# Editing a minibinder against a TetR/AcrR family regulator

Our target is a TetR/AcrR family transcriptional regulator from Micrococcales: MDQAILRATVDLLSEVGYVQVTVAEVARRAGVSKPAIYRRWSQKSQLVVEAMVTQMRPGKDNDSGSAAGDLLALTEQLISVLTLTPLRRVLPGLVAEMAADPVLAASYRDLIIKPNQRHWRAAVERGIARGELSAETDVDFVLNTLAGPLYFCLLITGAPIDDGYALAAVDLIWARYGAAPG

Our starting design is a minibinder of 94 residues: MSDDDDDDDDDDDRRRRRRIRAAILESILRRLKRLYERFKRSGDDDGADLLRRLYRYGKKLLAKYREGSPGDDDEDLFKKLLKIVNAIEREFDR

This is the structural model for those sequences.
Amino acid sequence: MDQAILRATVDLLSEVGYVQVTVAEVARRAGVSKPAIYRRWSQKSQLVVEAMVTQMRPGKDNDSGSAAGDLLALTEQLISVLTLTPLRRVLPGLVAEMAADPVLAASYRDLIIKPNQRHWRAAVERGIARGELSAETDVDFVLNTLAGPLYFCLLITGAPIDDGYALAAVDLIWARYGAAPG
Amino acid sequence: MSDDDDDDDDDDDRRRRRRIRAAILESILRRLKRLYERFKRSGDDDGADLLRRLYRYGKKLLAKYREGSPGDDDEDLFKKLLKIVNAIEREFDR
Repeated sequence: MDQAILRATVDLLSEVGYVQVTVAEVARRAGVSKPAIYRRWSQKSQLVVEAMVTQMRPGKDNDSGSAAGDLLALTEQLISVLTLTPLRRVLPGLVAEMAADPVLAASYRDLIIKPNQRHWRAAVERGIARGELSAETDVDFVLNTLAGPLYFCLLITGAPIDDGYALAAVDLIWARYGAAPG
Repeated sequence: MSDDDDDDDDDDDRRRRRRIRAAILESILRRLKRLYERFKRSGDDDGADLLRRLYRYGKKLLAKYREGSPGDDDEDLFKKLLKIVNAIEREFDR
């Protein structure tokens, strides 16, 4: 039931955009009642963001023994999500709606941004603990530097993301914060 | 005096990059070994053979980065290996 509702929401969002999505039409497409949807998602914004989560599945936090390897893999996974799924077409319009809808924006932060950041933060923190990154490493700066330009390309410039972006960004992080080997 | 300082900084940058590539390749080799074991358990001998060849190639590439002799062709192959491993893992995680 939840999967059918979430799939219908993604399809409708892609067809008509956030403003035109209604719970009634989602219910009709999923073959469920409106009350069934409202029991699970109290607002349209929560439903839409959770449906988008199905398109932006967080990468696994696999400790490979290398923070550079882990951050590279996480960045490549994000590139894949942003370029190889329907999210590429949907996200710019959704972000525009977030500017006018603080509940939508908060839902996006809580359901997508915060959970994914935990994996990235853990990888950086392992790198610091293992002496791969200096103790002065600004964790938030690293995360924003790896992911920020990807959203800038998607939302602002429309430029394609270069195949070598993730590796170049890891190189840049290590140029600033890489610890000298002992 | 200042010329010597500039050369030392460039050498330090190159050594750092080689260490990063070697660390990433070690990560890639562990990922390839995990994939190989999954293909063997599933009985996909052709996939397992491919992964074994990629693993041997990754080890050869790692040796070049550790010995300080990688060229531009090696960097291109590093990037290709990374893309292949990422693609294989995405297929298995579906």

The site is mostly helical. One stretch of the target presents A68, L72, E76 and S80, another presents L167, D171 and W174, and loops contribute S64, D163 and P181. The binder meets this surface with its first and third helices.

Every structure and binding outcome here is computed, and nothing has been measured. In each round, we compare one edit with the best design so far, which I'll call the reference.

## R to M at position 90

If I had to sum up the predicted effect in a word, it'd be neutral. The binder's R90, on helix 3, only grazes the target's S80. Methionine settles against that serine, and the binder's L82 picks up the target's E76, but the closer fit brings no clear gain. We keep the starting design.

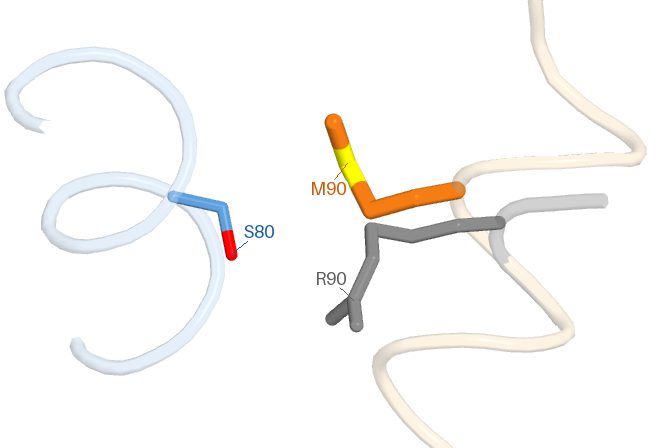
R to M at position 90 near the target's S80, with the old side chain gray, the new one orange and the target blue. Throughout, dashed lines are the polar contacts of just the one model drawn; only those that persist from model to model count as bonds in the text.

## I to R at position 20

What happens to predicted binding here is that it goes down. The binder's I20, on helix 1, rests against the target's W174. Arginine keeps that contact, adds A68 and forms a salt bridge with D171, while the binder's R19 loses the target's P181. Despite the salt bridge, I suspect this spot prefers a hydrophobic side chain to a partly buried charge.

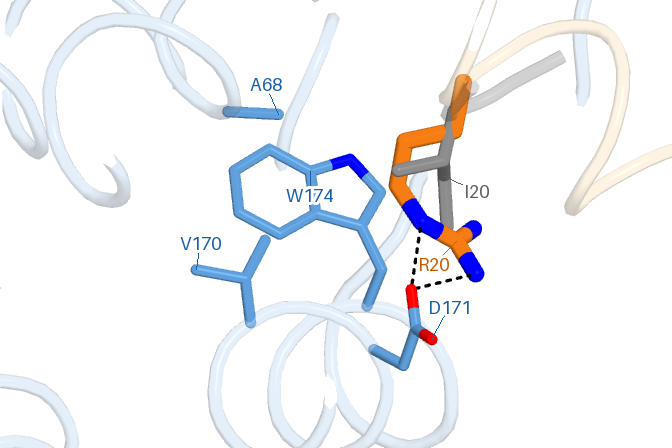
I to R at position 20, with the target's A68, V170, D171 and W174.

## R to K at position 21

For binding to the target, this edit is predicted to be strongly detrimental. The binder's R21 lies against the target's L167 and makes a salt bridge with D171. Lysine loses the bridge and scarcely reaches L167, and the binder's K79 loses that leucine too. The charge is unchanged, so arginine's reach and broad, flat tip are probably what matter.

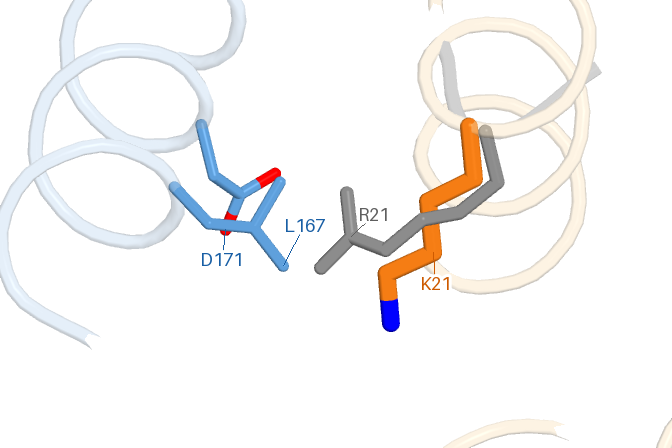
R to K at position 21, with the target's L167 and D171.

## R to F at position 16

Introducing this edit is expected to lower binding. The binder's R16 lies across the target's W174 and A175. Phenylalanine stays on W174 but trades A175 for G178. An aromatic ring beside tryptophan sounds attractive, yet the flexible arginine may follow this surface better.

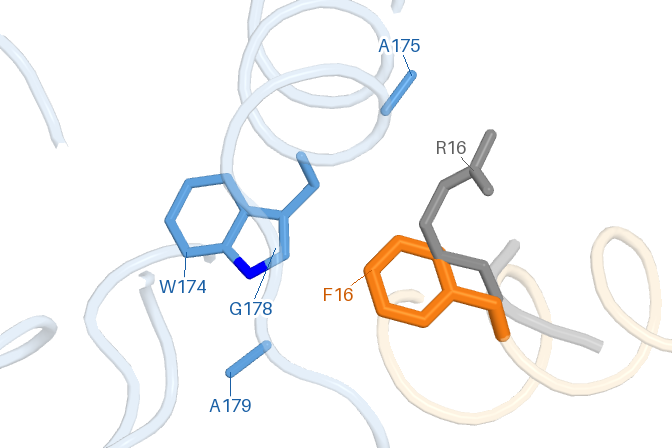
R to F at position 16, with the target's W174, A175, G178 and A179.

## N to S at position 86

With this edit introduced, the computed affinity holds steady. The binder's N86, on helix 3, touches the target's E76. Serine makes a hydrogen bond to it instead, and the binder's L82 also comes against E76. One small polar side chain seems as good as the other, and the reference stands.

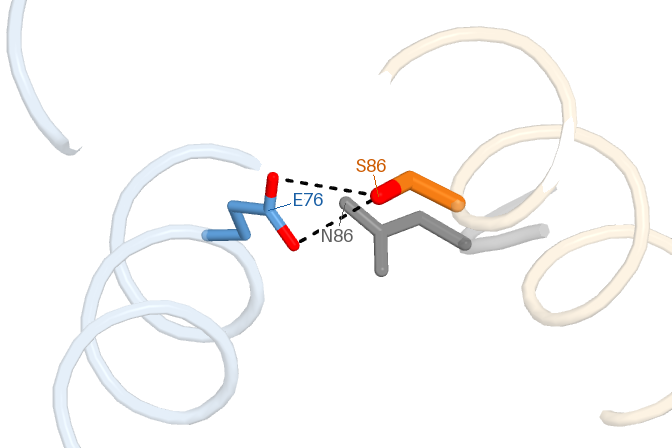
N to S at position 86, with the target's E76.

## K to T at position 83

Relative to the reference, this design probably binds the same, going by the prediction. The binder's K83 forms a salt bridge with the target's D163, and threonine makes no lasting contact. So this bridge looks dispensable, perhaps because water competes well for both charges.

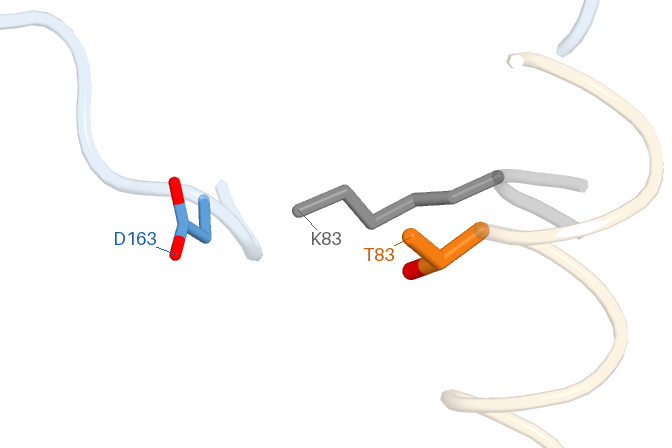
K to T at position 83, with the target's D163.

## S to K at position 27

In two words, the prediction is much worse. The binder's S27, on helix 1, hydrogen-bonds to the target's loop residue S64. With lysine, the binder cannot be placed on the target with any confidence, so we have no new contacts to read. My guess is that a long, charged side chain lacks room here.

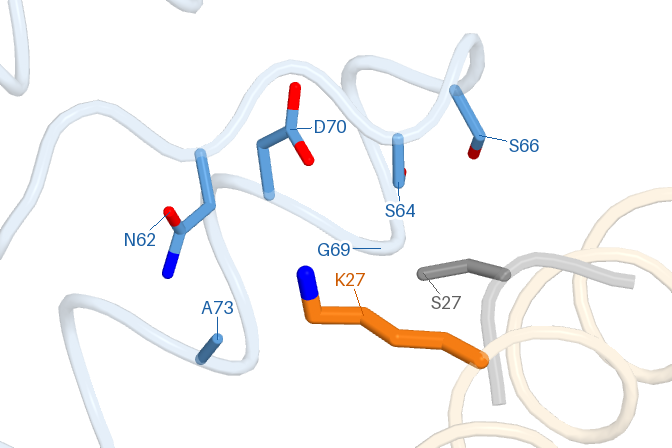
S to K at position 27, with the target's N62, S64, S66, G69, D70 and A73.

## R to L at position 31

What the edit does to modelled binding is bring it down. The binder's R31 just brushes the target's A73, and leucine finds no stable partner. That tiny contact hardly explains the drop, though removing a positive charge near an acidic surface could contribute.

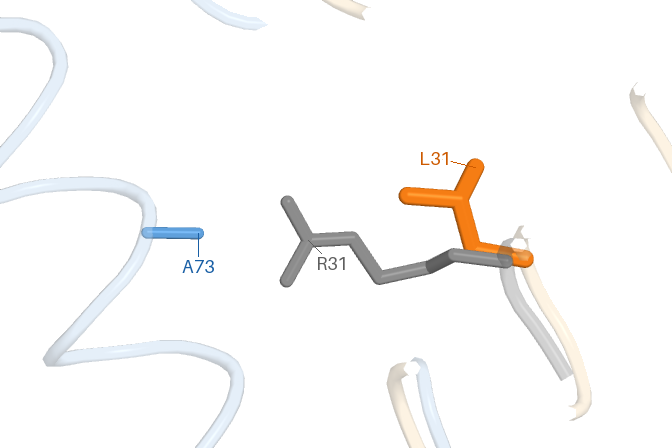
R to L at position 31, with the target's A73.

## R to Q at position 90

For predicted binding, this edit is neutral. Glutamine rests on the target's S80, which the binder's arginine only skims. Charged, hydrophobic and polar side chains now all fare alike here, suggesting a tolerant edge position. Our reference is still the starting design.

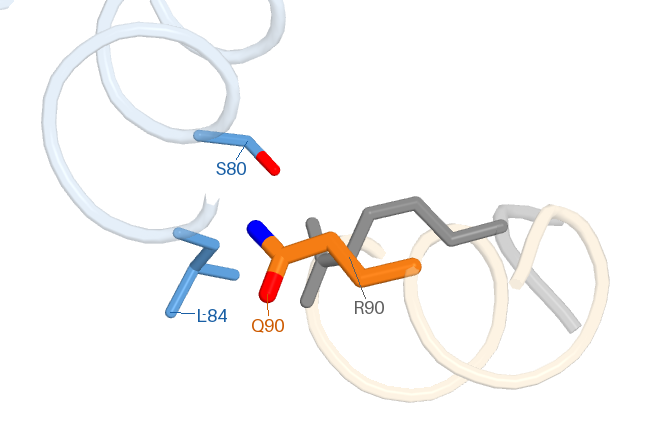
R to Q at position 90, with the target's S80 and L84.

## N to W at position 86

Introducing this edit should raise binding, according to the prediction. Where the binder's asparagine touches only the target's E76, tryptophan covers E76 and I79 and hydrogen-bonds to S80. Serine made no difference here, so the likely advantage is a large ring that spans the surface while still offering a hydrogen-bond donor.

There are apparent costs: the binder's E89 comes close to the like-charged E76, and its S27 loses the hydrogen bond to the target's S64. Even so, W86 goes forward in our new reference.

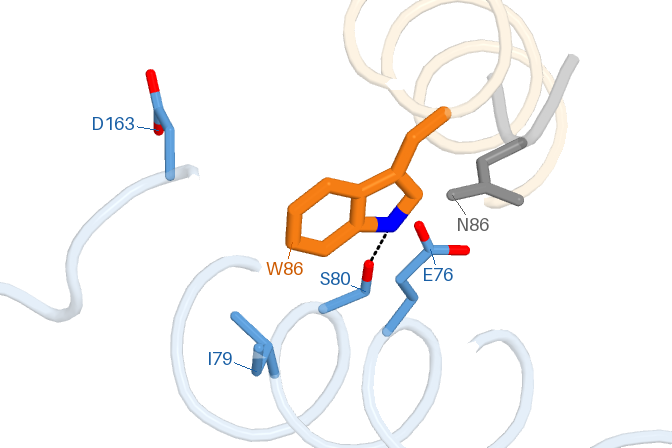
N to W at position 86, with the target's E76, I79, S80 and D163.

## E to N at position 67

With asparagine in place, the predicted affinity stays level. This position is on the binder's helix 2, and neither side chain holds a contact with the target. Elsewhere, the binder's R16 gains contact with the target's W174, to no clear benefit. We keep E67.

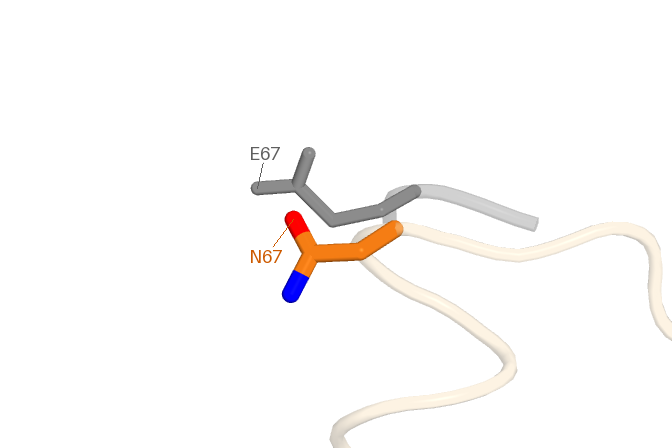
E to N at position 67, with no target residue near enough to be drawn.

## I to M at position 24

Relative to the reference, this design is predicted to bind far worse. The binder's I24 sits against the target's A68 and L72, in the middle of the interface. Methionine keeps both and extends to L167 and V170, while the binder's R90 loses the target's S80. Touching more residues need not mean fitting better: the longer chain may crowd a space that suits compact, branched isoleucine.

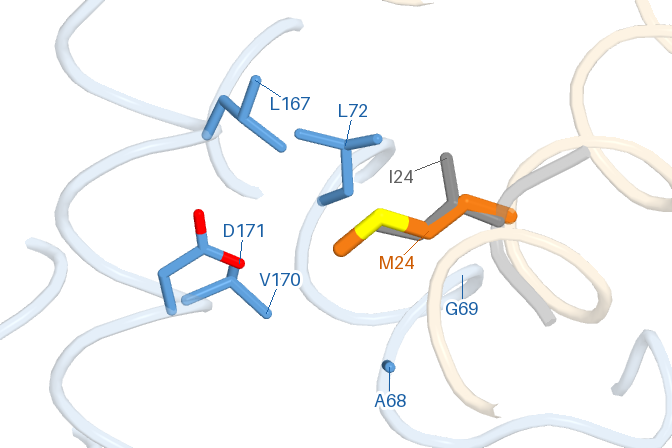
I to M at position 24, with the target's A68, G69, L72, L167, V170 and D171.

## R to K at position 30

My one-word summary of this prediction is better. The binder's R30 leans on the target's S64 and hydrogen-bonds to its backbone, and lysine does the same. Farther along helix 1, R16 gains contact with the target's W174 and A175. The helix may be seating more favorably, but the local contacts don't explain the gain. K30 joins W86 in the reference.

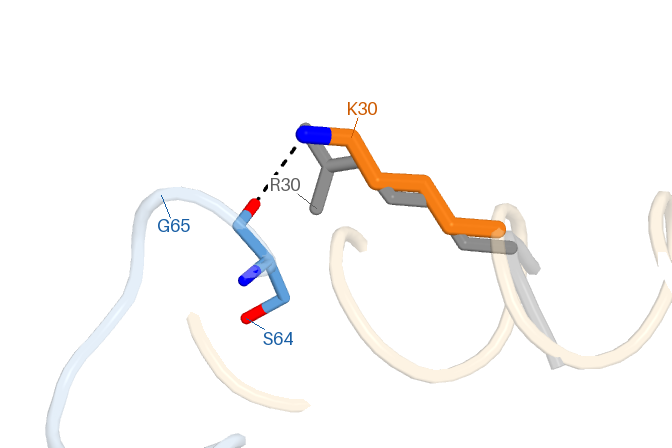
R to K at position 30, with the target's S64 and G65.

## D to T at position 45

What happens to computed binding is that it stays put. Neither aspartate nor threonine at this spot on the binder's helix 2 engages the target consistently, which probably explains the indifference. We keep D45.

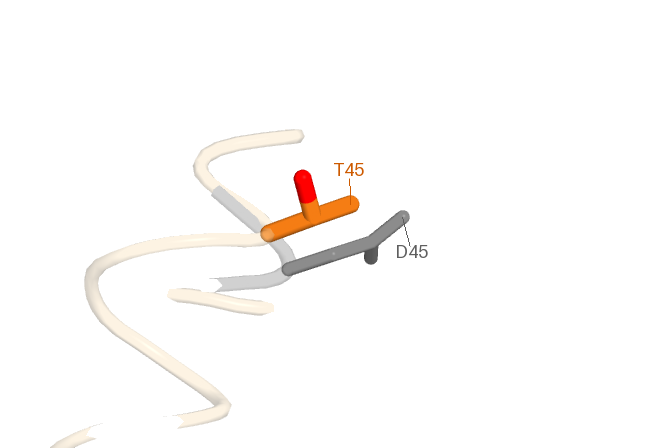
D to T at position 45, with no target residue near enough to be drawn.

## I to L at position 20

For binding to the target, this edit is neutral in the prediction. Like the binder's isoleucine, leucine lies against the target's W174, and it also reaches V170 and D171. The binder's S27 regains its hydrogen bond to S64, while R16 loses W174. Set beside the arginine result, this suggests that either aliphatic shape will serve. We keep I20.

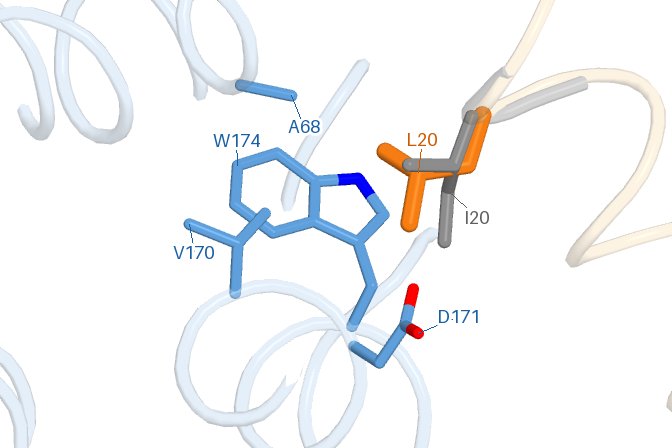
I to L at position 20, with the target's A68, V170, D171 and W174.

## D to E at position 13

Introducing this edit is expected to leave binding intact. The binder's D13, on helix 1, has no regular partner on the target. The longer glutamate just reaches the target's A175, while the binder's R16 loses that residue. These look like minor shifts at the rim, and the reference stands.

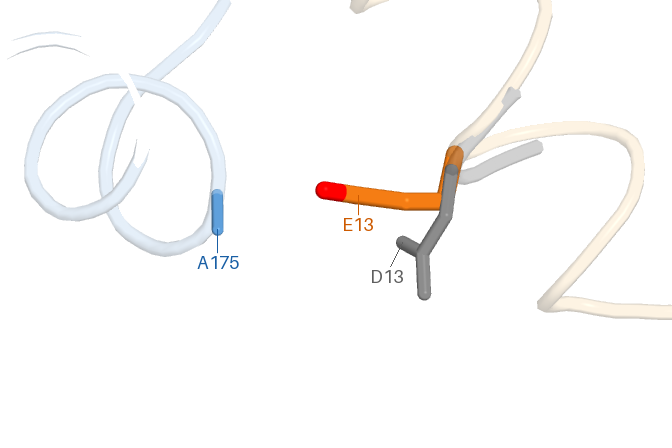
D to E at position 13, with the target's A175.

## The resulting design

The best design carries two edits, N to W at position 86 and R to K at position 30: MSDDDDDDDDDDDRRRRRRIRAAILESILKRLKRLYERFKRSGDDDGADLLRRLYRYGKKLLAKYREGSPGDDDEDLFKKLLKIVWAIEREFDR

It is predicted to bind far better than the start, with a confidently modelled interface. In this model, the binder's R31 forms a salt bridge with the target's E76, a possible clue to why leucine fared worse there.

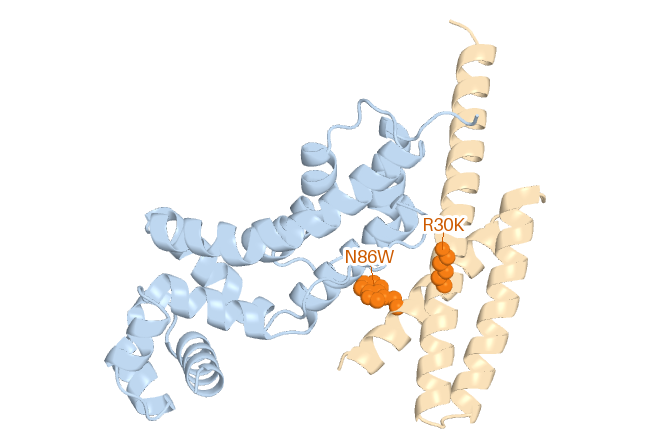
The final complex, with the target pale blue, the binder pale orange and the side chains that differ from the start as orange spheres.

## What this target wants

The predictions favor a snug hydrophobic center. That means isoleucine at binder position 24, against the target's A68 and L72, and isoleucine or leucine at 20, against W174. The binder's F78 and L82 add contact around the target's L167 and L72, though neither was edited.

Around that center, they favor arginine at binder position 21 for the target's D171, and tryptophan at 86 across E76, I79 and S80. They also prefer a small serine at 27, lysine at 30 by the target's S64 loop, and arginine at 16 and 31. Binder positions 13, 45, 67, 83 and 90 tolerate the edits tried.

Above all, the predictions argue against lysine at 21 or 27 and methionine at 24. Arginine at 20, phenylalanine at 16 and leucine at 31 carry smaller predicted costs. On this surface, an extra contact or salt bridge seems to matter less than having a side chain of the shape and character that its spot can accommodate.